# Reading a nanobody interface, side chain by side chain

The target is a bacterial AMP-binding enzyme C-terminal domain-containing protein, or possibly one domain of it: MIIRGGFNVYPREIEEILHTHPAVSTAAVIGVPHERHGEEVKACVVLAPGADLTEDALIAWCKESMAGYKYPRIVEFLPALPTNATGKILKRELRGTPASS

The starting binder is a nanobody of 123 residues: EVQLVESGGGLVQAGGSLRLFCAASGFGYSPDAMAWLRQAPGKRREWVATISRDGSTRYADSVKDRFTISRDNAKNTVSLQMNSLKPEDTAIYFCARNEVVEKDSSRRGRGYWGQGTQVTVSS

Structure prediction before any mutation:
Amino acid sequence: MIIRGGFNVYPREIEEILHTHPAVSTAAVIGVPHERHGEEVKACVVLAPGADLTEDALIAWCKESMAGYKYPRIVEFLPALPTNATGKILKRELRGTPASS
Amino acid sequence: EVQLVESGGGLVQAGGSLRLFCAASGFGYSPDAMAWLRQAPGKRREWVATISRDGSTRYADSVKDRFTISRDNAKNTVSLQMNSLKPEDTAIYFCARNEVVEKDSSRRGRGYWGQGTQVTVSS
């Protein structure tokens, strides 16, 4: 759960919506520190092969697809998402948390 | 035209080593993030390793301390050194790359994957 300016934002709900976008192969939604809101919503997105998309275009699409407090203000395109052996996305690795051995 | 080509796969005994290469062509000068993934028959594609634009590396737990990803910007290639191979490492290995460029004060992304190279580890 992400708390953005006092609102509860649920990453899975946003991830499900993102997966409906034809250019999105997979996505993970995380909270990042933000001076004003406490946390901001960030989407880490793997693009489908041959897709061509700007961060601002995806943000605008999300804004039209969900409530105004939910949509990600930050998008980062990655070649792959880090996962464990069962395929679960390791969101700690996306936040830049130092790895433990 | 942008193209990723994997090579270096083959048959190797358990405990052996292989080095995979991913050659990228058609990219301009850009040290983009690159990743290796693998897919065993009947299984989902699994993340293996990533090298970020700044050169930092990440590894799946199943390959940590056995595999090393590295990049040669002069040759526009990424490699995966695979040591202490196990039968469980048998898969088709794919490299993936985003082309990420600044455009009109926004970042544009384009996704690319290679065709894959087969790695088979016999017991």

The site has two main parts. Along one, target residues Gly50 to Thr54 form a strand that leads into a helix at Glu55 and Asp56. The binder's third binding loop, CDR3, lies against this acidic stretch, pairing backbone with backbone and supplying arginines. The other part runs from target Phe77 into a loop containing Leu78, Pro79, Ala80, Pro82 and Thr83, a mostly nonpolar surface met by CDR1, CDR3 and the framework. Separately, CDR2 reaches Glu93 on a target helix.

Residues are numbered sequentially along each chain, not by an antibody scheme. All structures and binding outcomes here are computed predictions, not measurements. Each step starts from the best design so far, called the template.

## CDR3 along the target strand

If alanine is introduced in place of the binder's Gly111, binding is predicted to improve. The glycine makes a backbone hydrogen bond with target Gly50, whereas the alanine rests against target Leu47. That nonpolar contact may outweigh the loss, in this model, of both the Gly50 bond and one from binder Asn98 to the backbone of target Leu78. This variant becomes the template.

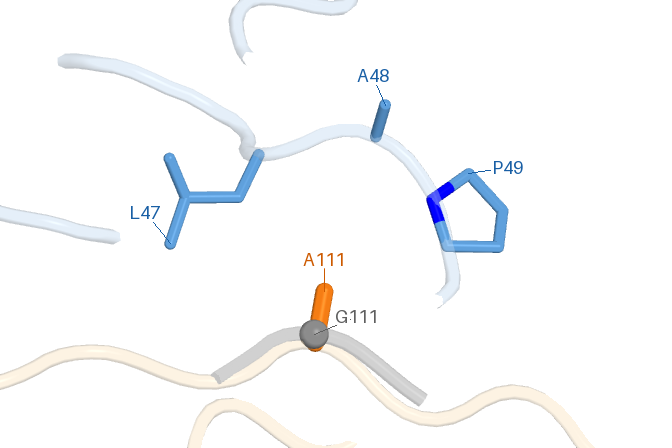
Alanine (orange) in place of Gly111 (gray), with target Leu47, Ala48 and Pro49 in blue. The close-ups each come from a single predicted structure, whose polar contacts are dashed; the text follows the consensus of the predictions, so the two can differ.

Next door, what serine in place of Arg110 does is reduce predicted binding. The long arginine lies against target Asp52, while serine only grazes Leu47, Ala51 and Asp52. Giving up reach and positive charge beside an acidic residue is a plausible cost in this template, which stays unchanged.

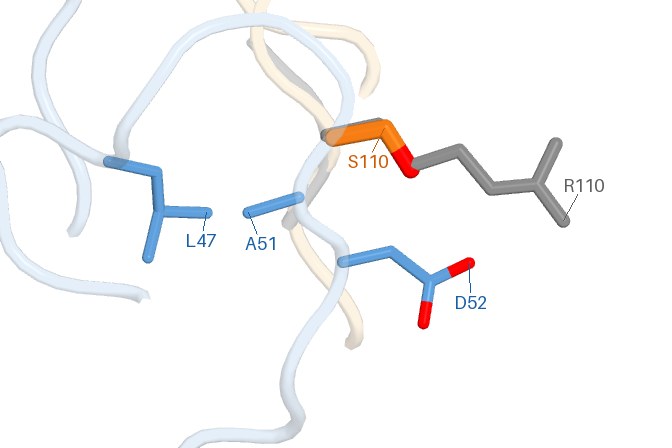
Serine in place of Arg110, with target Leu47, Ala51 and Asp52.

## Across the three binding loops

With glycine in place of the binder's Asp54, in CDR2, the modelled interaction is essentially unaffected. Neither residue keeps a contact with the target, so there seems little to gain or lose. The template retains aspartate.

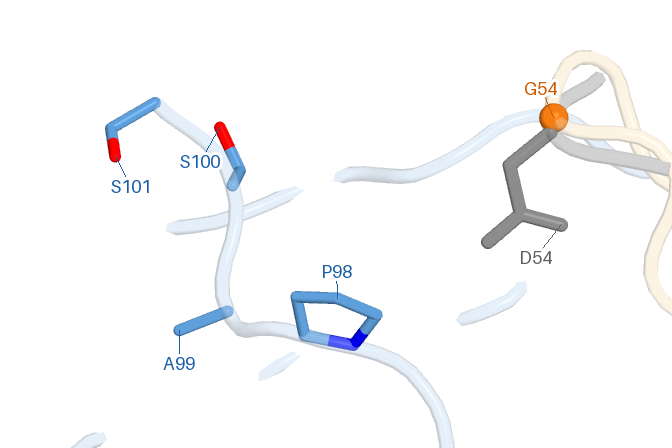
Glycine in place of Asp54, with target Pro98, Ala99, Ser100 and Ser101.

Relative to the template, a binder with lysine in place of Arg58, valine in place of Asn98, and serines in place of Arg107 and Arg110 is predicted to bind far worse. In the template, CDR2's Arg58 forms a salt bridge with target Glu93. In CDR3, Asn98 hydrogen-bonds to the backbone of target Phe77, Arg107 holds target Glu55 through both backbone and charge, and Arg110 leans on target Asp52. The variant cannot be placed reliably on the target. Removing three arginines that face acidic residues may be responsible, but this step isolates no substitution, and the set is dropped.

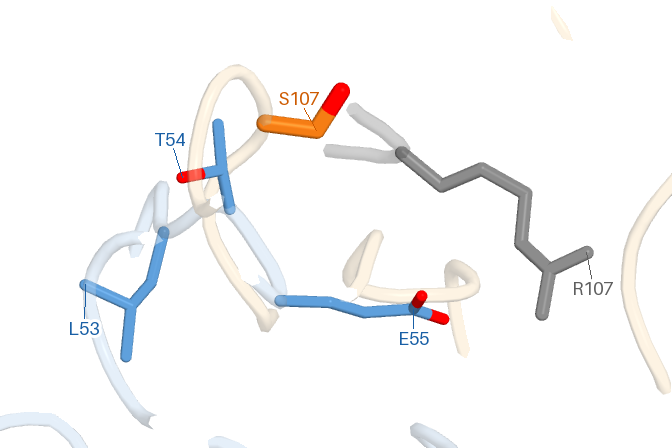
Serine in place of Arg107, overlaid on the template's pose, with target Leu53, Thr54 and Glu55.

For glycine in place of Ser52, phenylalanine in place of Ala96, glutamate in place of Arg97 and valine in place of Ala111, predicted binding is far lower. Binder Ser52, in CDR2, has no lasting target contact. In CDR3, Ala96 and Arg97 skim target Pro79, and Ala111 meets target Leu47. Larger side chains might crowd the two alanine sites, but with four changes and no dependable model of the complex, that is a guess. None is kept.

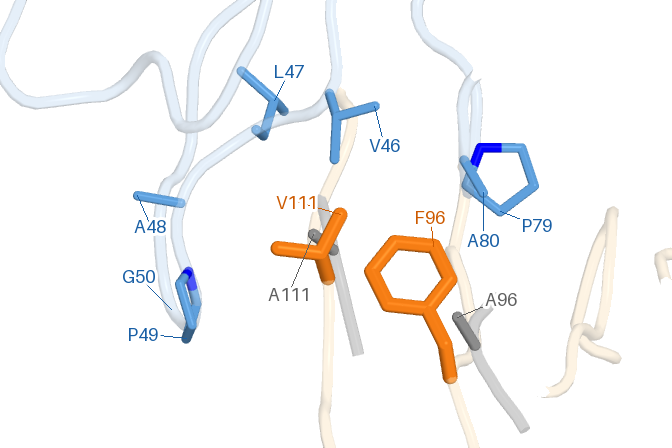
Valine in place of Ala111 and phenylalanine in place of Ala96, with target Val46 to Gly50, Pro79 and Ala80.

If the binder takes on leucine in place of Ala35, in CDR1, its engagement is expected to be severely impaired. Alanine's methyl group sits against target Pro79, and the leucine variant finds no convincing bound position. Both side chains are nonpolar, so the likely problem is size. Alanine stays.

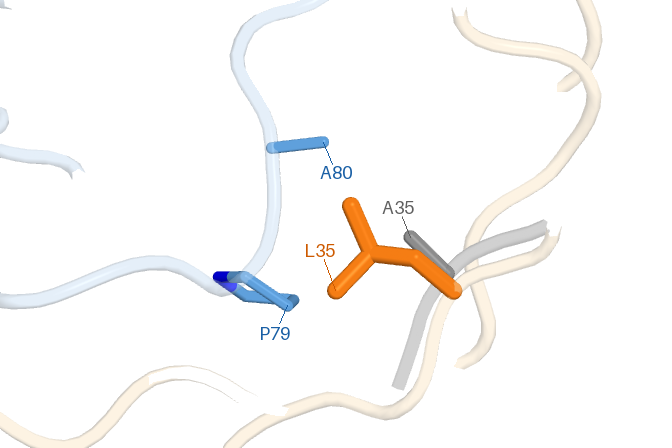
Leucine in place of Ala35, overlaid on the template's pose, with target Pro79 and Ala80.

If the binder receives isoleucine in place of Ser52, tyrosine in place of Asp54, aspartate in place of Ala96 and proline in place of Arg97, binding is predicted to weaken sharply. The original CDR2 pair makes no stable target contact, and the CDR3 pair only brushes target Pro79. How the variant would sit is uncertain. A charge beside that nonpolar ring could be costly, and a new proline could distort the base of CDR3, though the effects cannot be separated. The template is unchanged.

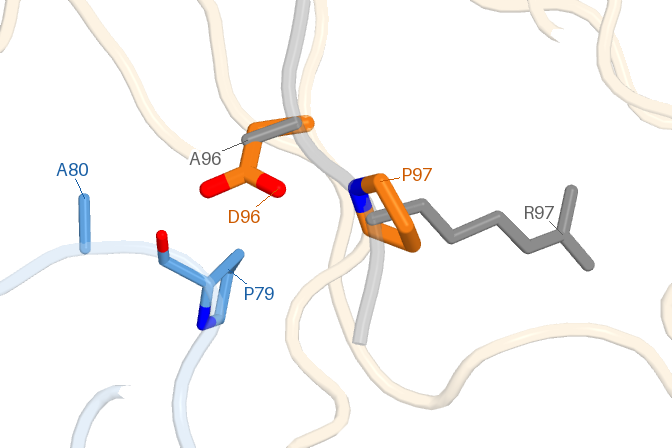
Aspartate in place of Ala96 and proline in place of Arg97, overlaid on the template's pose, with target Pro79 and Ala80.

## The CDR2 flank

What serine in place of Arg58 does is reduce computed binding. Serine still touches target Glu93 but cannot replace the salt bridge, and binder Ala111 also loses its contact with target Leu47. The charge pairing appears to matter beyond simple contact, and arginine is retained.

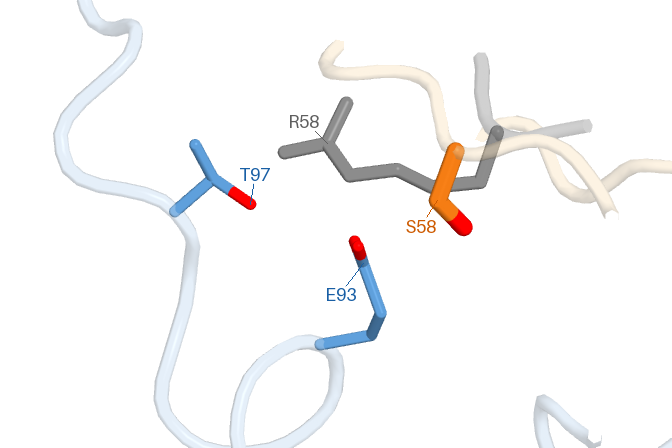
Serine in place of Arg58, with target Glu93 and Thr97.

With serine in place of binder Asp54, the predicted interaction is about the same. Like aspartate and glycine, serine has no regular partner on the target, which suggests that this position tolerates small replacements. The substitution is not carried forward.

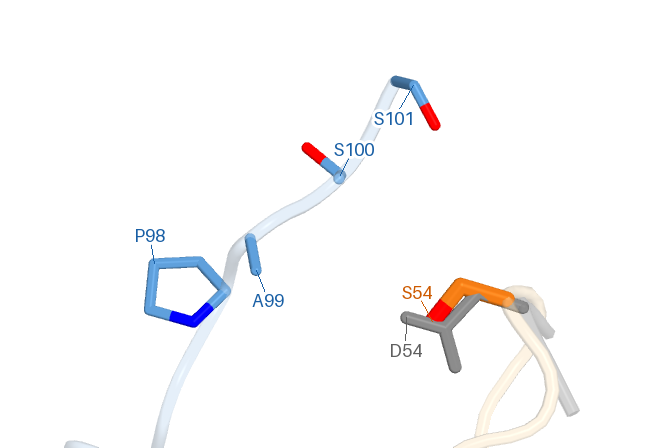
Serine in place of Asp54, with target Pro98, Ala99, Ser100 and Ser101.

Relative to the template, valine in place of binder Ser52 is predicted to bind worse. Neither residue consistently reaches the target, so local contacts do not explain the result. Elsewhere, binder Asn98 stops packing against target Phe77, hinting at an indirect shift. Serine remains.

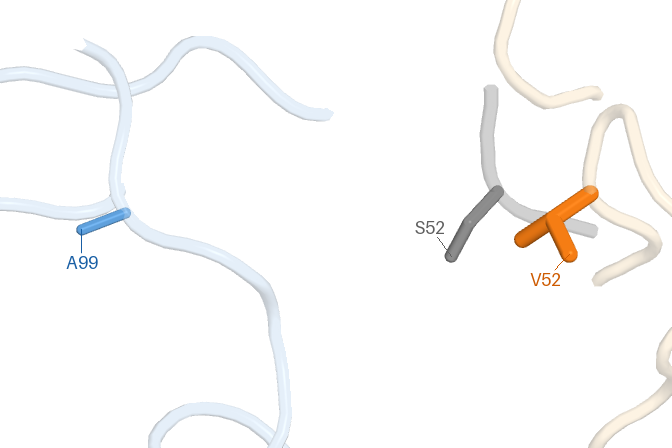
Valine in place of Ser52, with target Ala99.

## CDR3 at the acidic stretch

For tyrosine in place of the binder's Arg108, computed binding is much lower. The arginine lies across target Asp52 and Thr54 and forms a salt bridge with Asp52. Tyrosine offers a rigid, neutral ring where there was a flexible, charged chain, and no trustworthy complex emerges. It is not adopted.

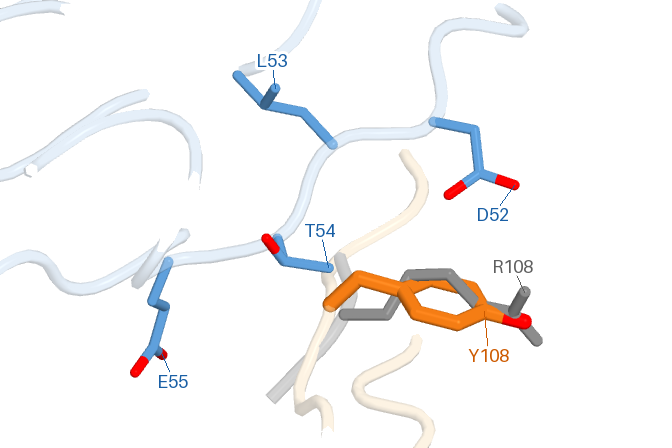
Tyrosine in place of Arg108, with target Asp52, Leu53, Thr54 and Glu55.

If the binder takes on histidine in place of Arg108, its engagement is expected to be greatly impaired. Again the bound arrangement is unresolved. Histidine is shorter than arginine and mostly uncharged at neutral pH, so both ring substitutions suggest that the surface at target Asp52 and Thr54 prefers a long, flexible, positive side chain. Arg108 stays.

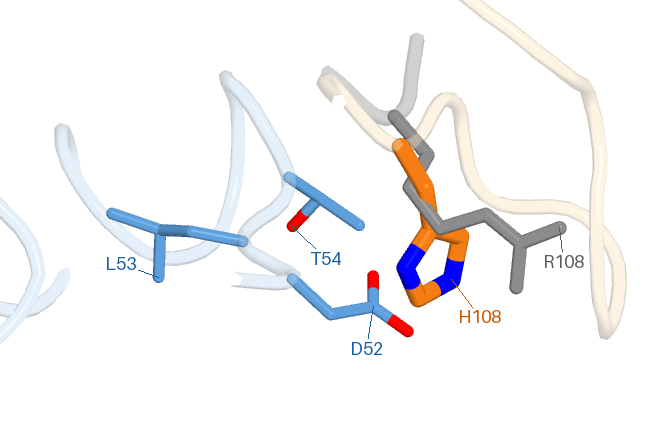
Histidine in place of Arg108, with target Asp52, Leu53 and Thr54.

If threonine is introduced in place of binder Ser105, binding is predicted to weaken. Both residues make only glancing contact with target Asp56, leaving the cost of the extra methyl group unexplained. The template keeps serine.

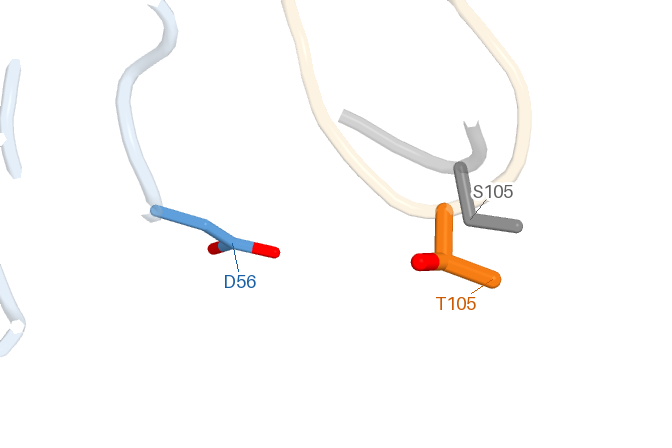
Threonine in place of Ser105, with target Asp56.

## Around target Pro79 and across to the strand

What valine in place of Asn98 does is boost predicted binding. This CDR3 asparagine sits against target Phe77, Leu78 and Pro79 and hydrogen-bonds to the Phe77 backbone. Valine gives up that bond but keeps the same neighbours, whose nonpolar character probably suits it better than an amide. This variant becomes the template. The same valine belongs to an earlier combination that fares far worse, showing how a group can hide a useful substitution.

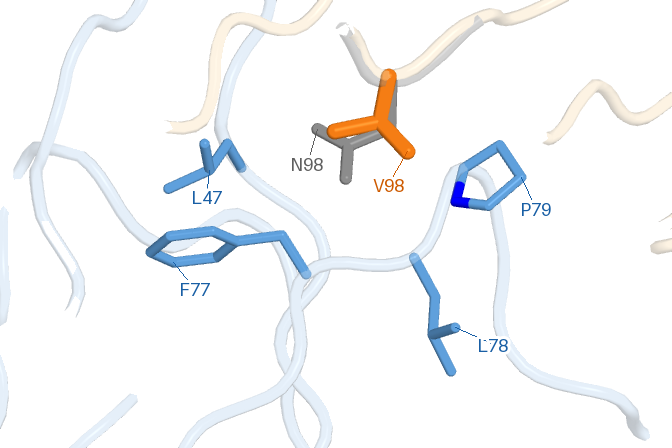
Valine in place of Asn98, with target Leu47, Phe77, Leu78 and Pro79.

With serine in place of Ala33, in CDR1, the modelled interaction is largely unaffected. Either small residue fits against target Pro79, and the loss of packing between binder Arg58 and target Glu93 brings no clear net penalty. Alanine is retained.

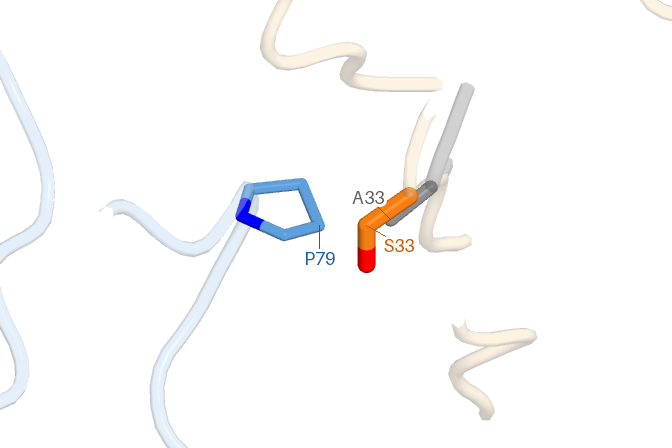
Serine in place of Ala33, with target Pro79.

Relative to the template, a binder with serine in place of Met34, asparagine in place of Ser56, glycine in place of Asp104 and serine in place of Arg110 is predicted to bind better. Position 34, in CDR1, just grazes target Pro79 before and after, while positions 56 in CDR2 and 104 in CDR3 hold no persistent contact. Ser110 gives up arginine's packing and salt bridge with target Asp52 for faint contact with Leu47, Ala51 and Asp52, and binder Arg58 loses its packing against target Glu93.

The gains appear at unchanged residues: binder Lys103 settles against target Thr54, and Ala111 adds a backbone hydrogen bond with target Ala51. CDR3 may be seating itself differently, but no single substitution can take the credit, especially as Ser110 alone lowers predicted binding in an earlier template. All four are carried forward.

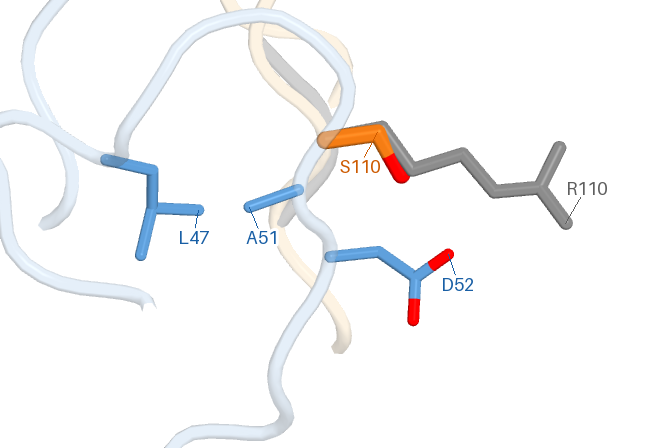
Serine in place of Arg110, with target Leu47, Ala51 and Asp52.

## The whole interface

The best design overall carries Ser34, Asn56, Val98, Gly104, Ser110 and Ala111: EVQLVESGGGLVQAGGSLRLFCAASGFGYSPDASAWLRQAPGKRREWVATISRDGNTRYADSVKDRFTISRDNAKNTVSLQMNSLKPEDTAIYFCARVEVVEKGSSRRGSAYWGQGTQVTVSS

It is predicted to bind far better than the starting nanobody, and its interface is modelled with confidence.

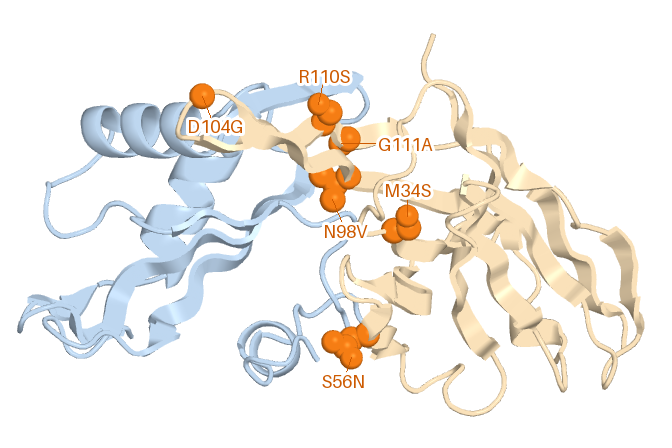
The final complex, with the target pale blue, the binder pale orange and side chains that differ from the start as orange spheres.

Along the target's strand and adjoining helix, the predictions favor a CDR3 that pairs backbones through binder positions 107, 109 and 111, with alanine at 111 against target Leu47. They also favor arginine at 108, over target Asp52 and Thr54, and at 58, opposite Glu93. Arg107 keeps its salt bridge with target Glu55 but is never tested alone, while Arg110 can go in at least one combination.

Around target Phe77 to Pro79, they favor compact side chains: nonpolar valine at binder position 98, alanine at 35, and alanine or serine at 33. Framework residues Leu37, Trp47 and Trp113 add packing, though no step varies them.

The substitutions to avoid, on these predictions, are above all leucine's bulk at binder position 35 and tyrosine or histidine at 108, followed by serine at 58, valine at 52 and threonine at 105.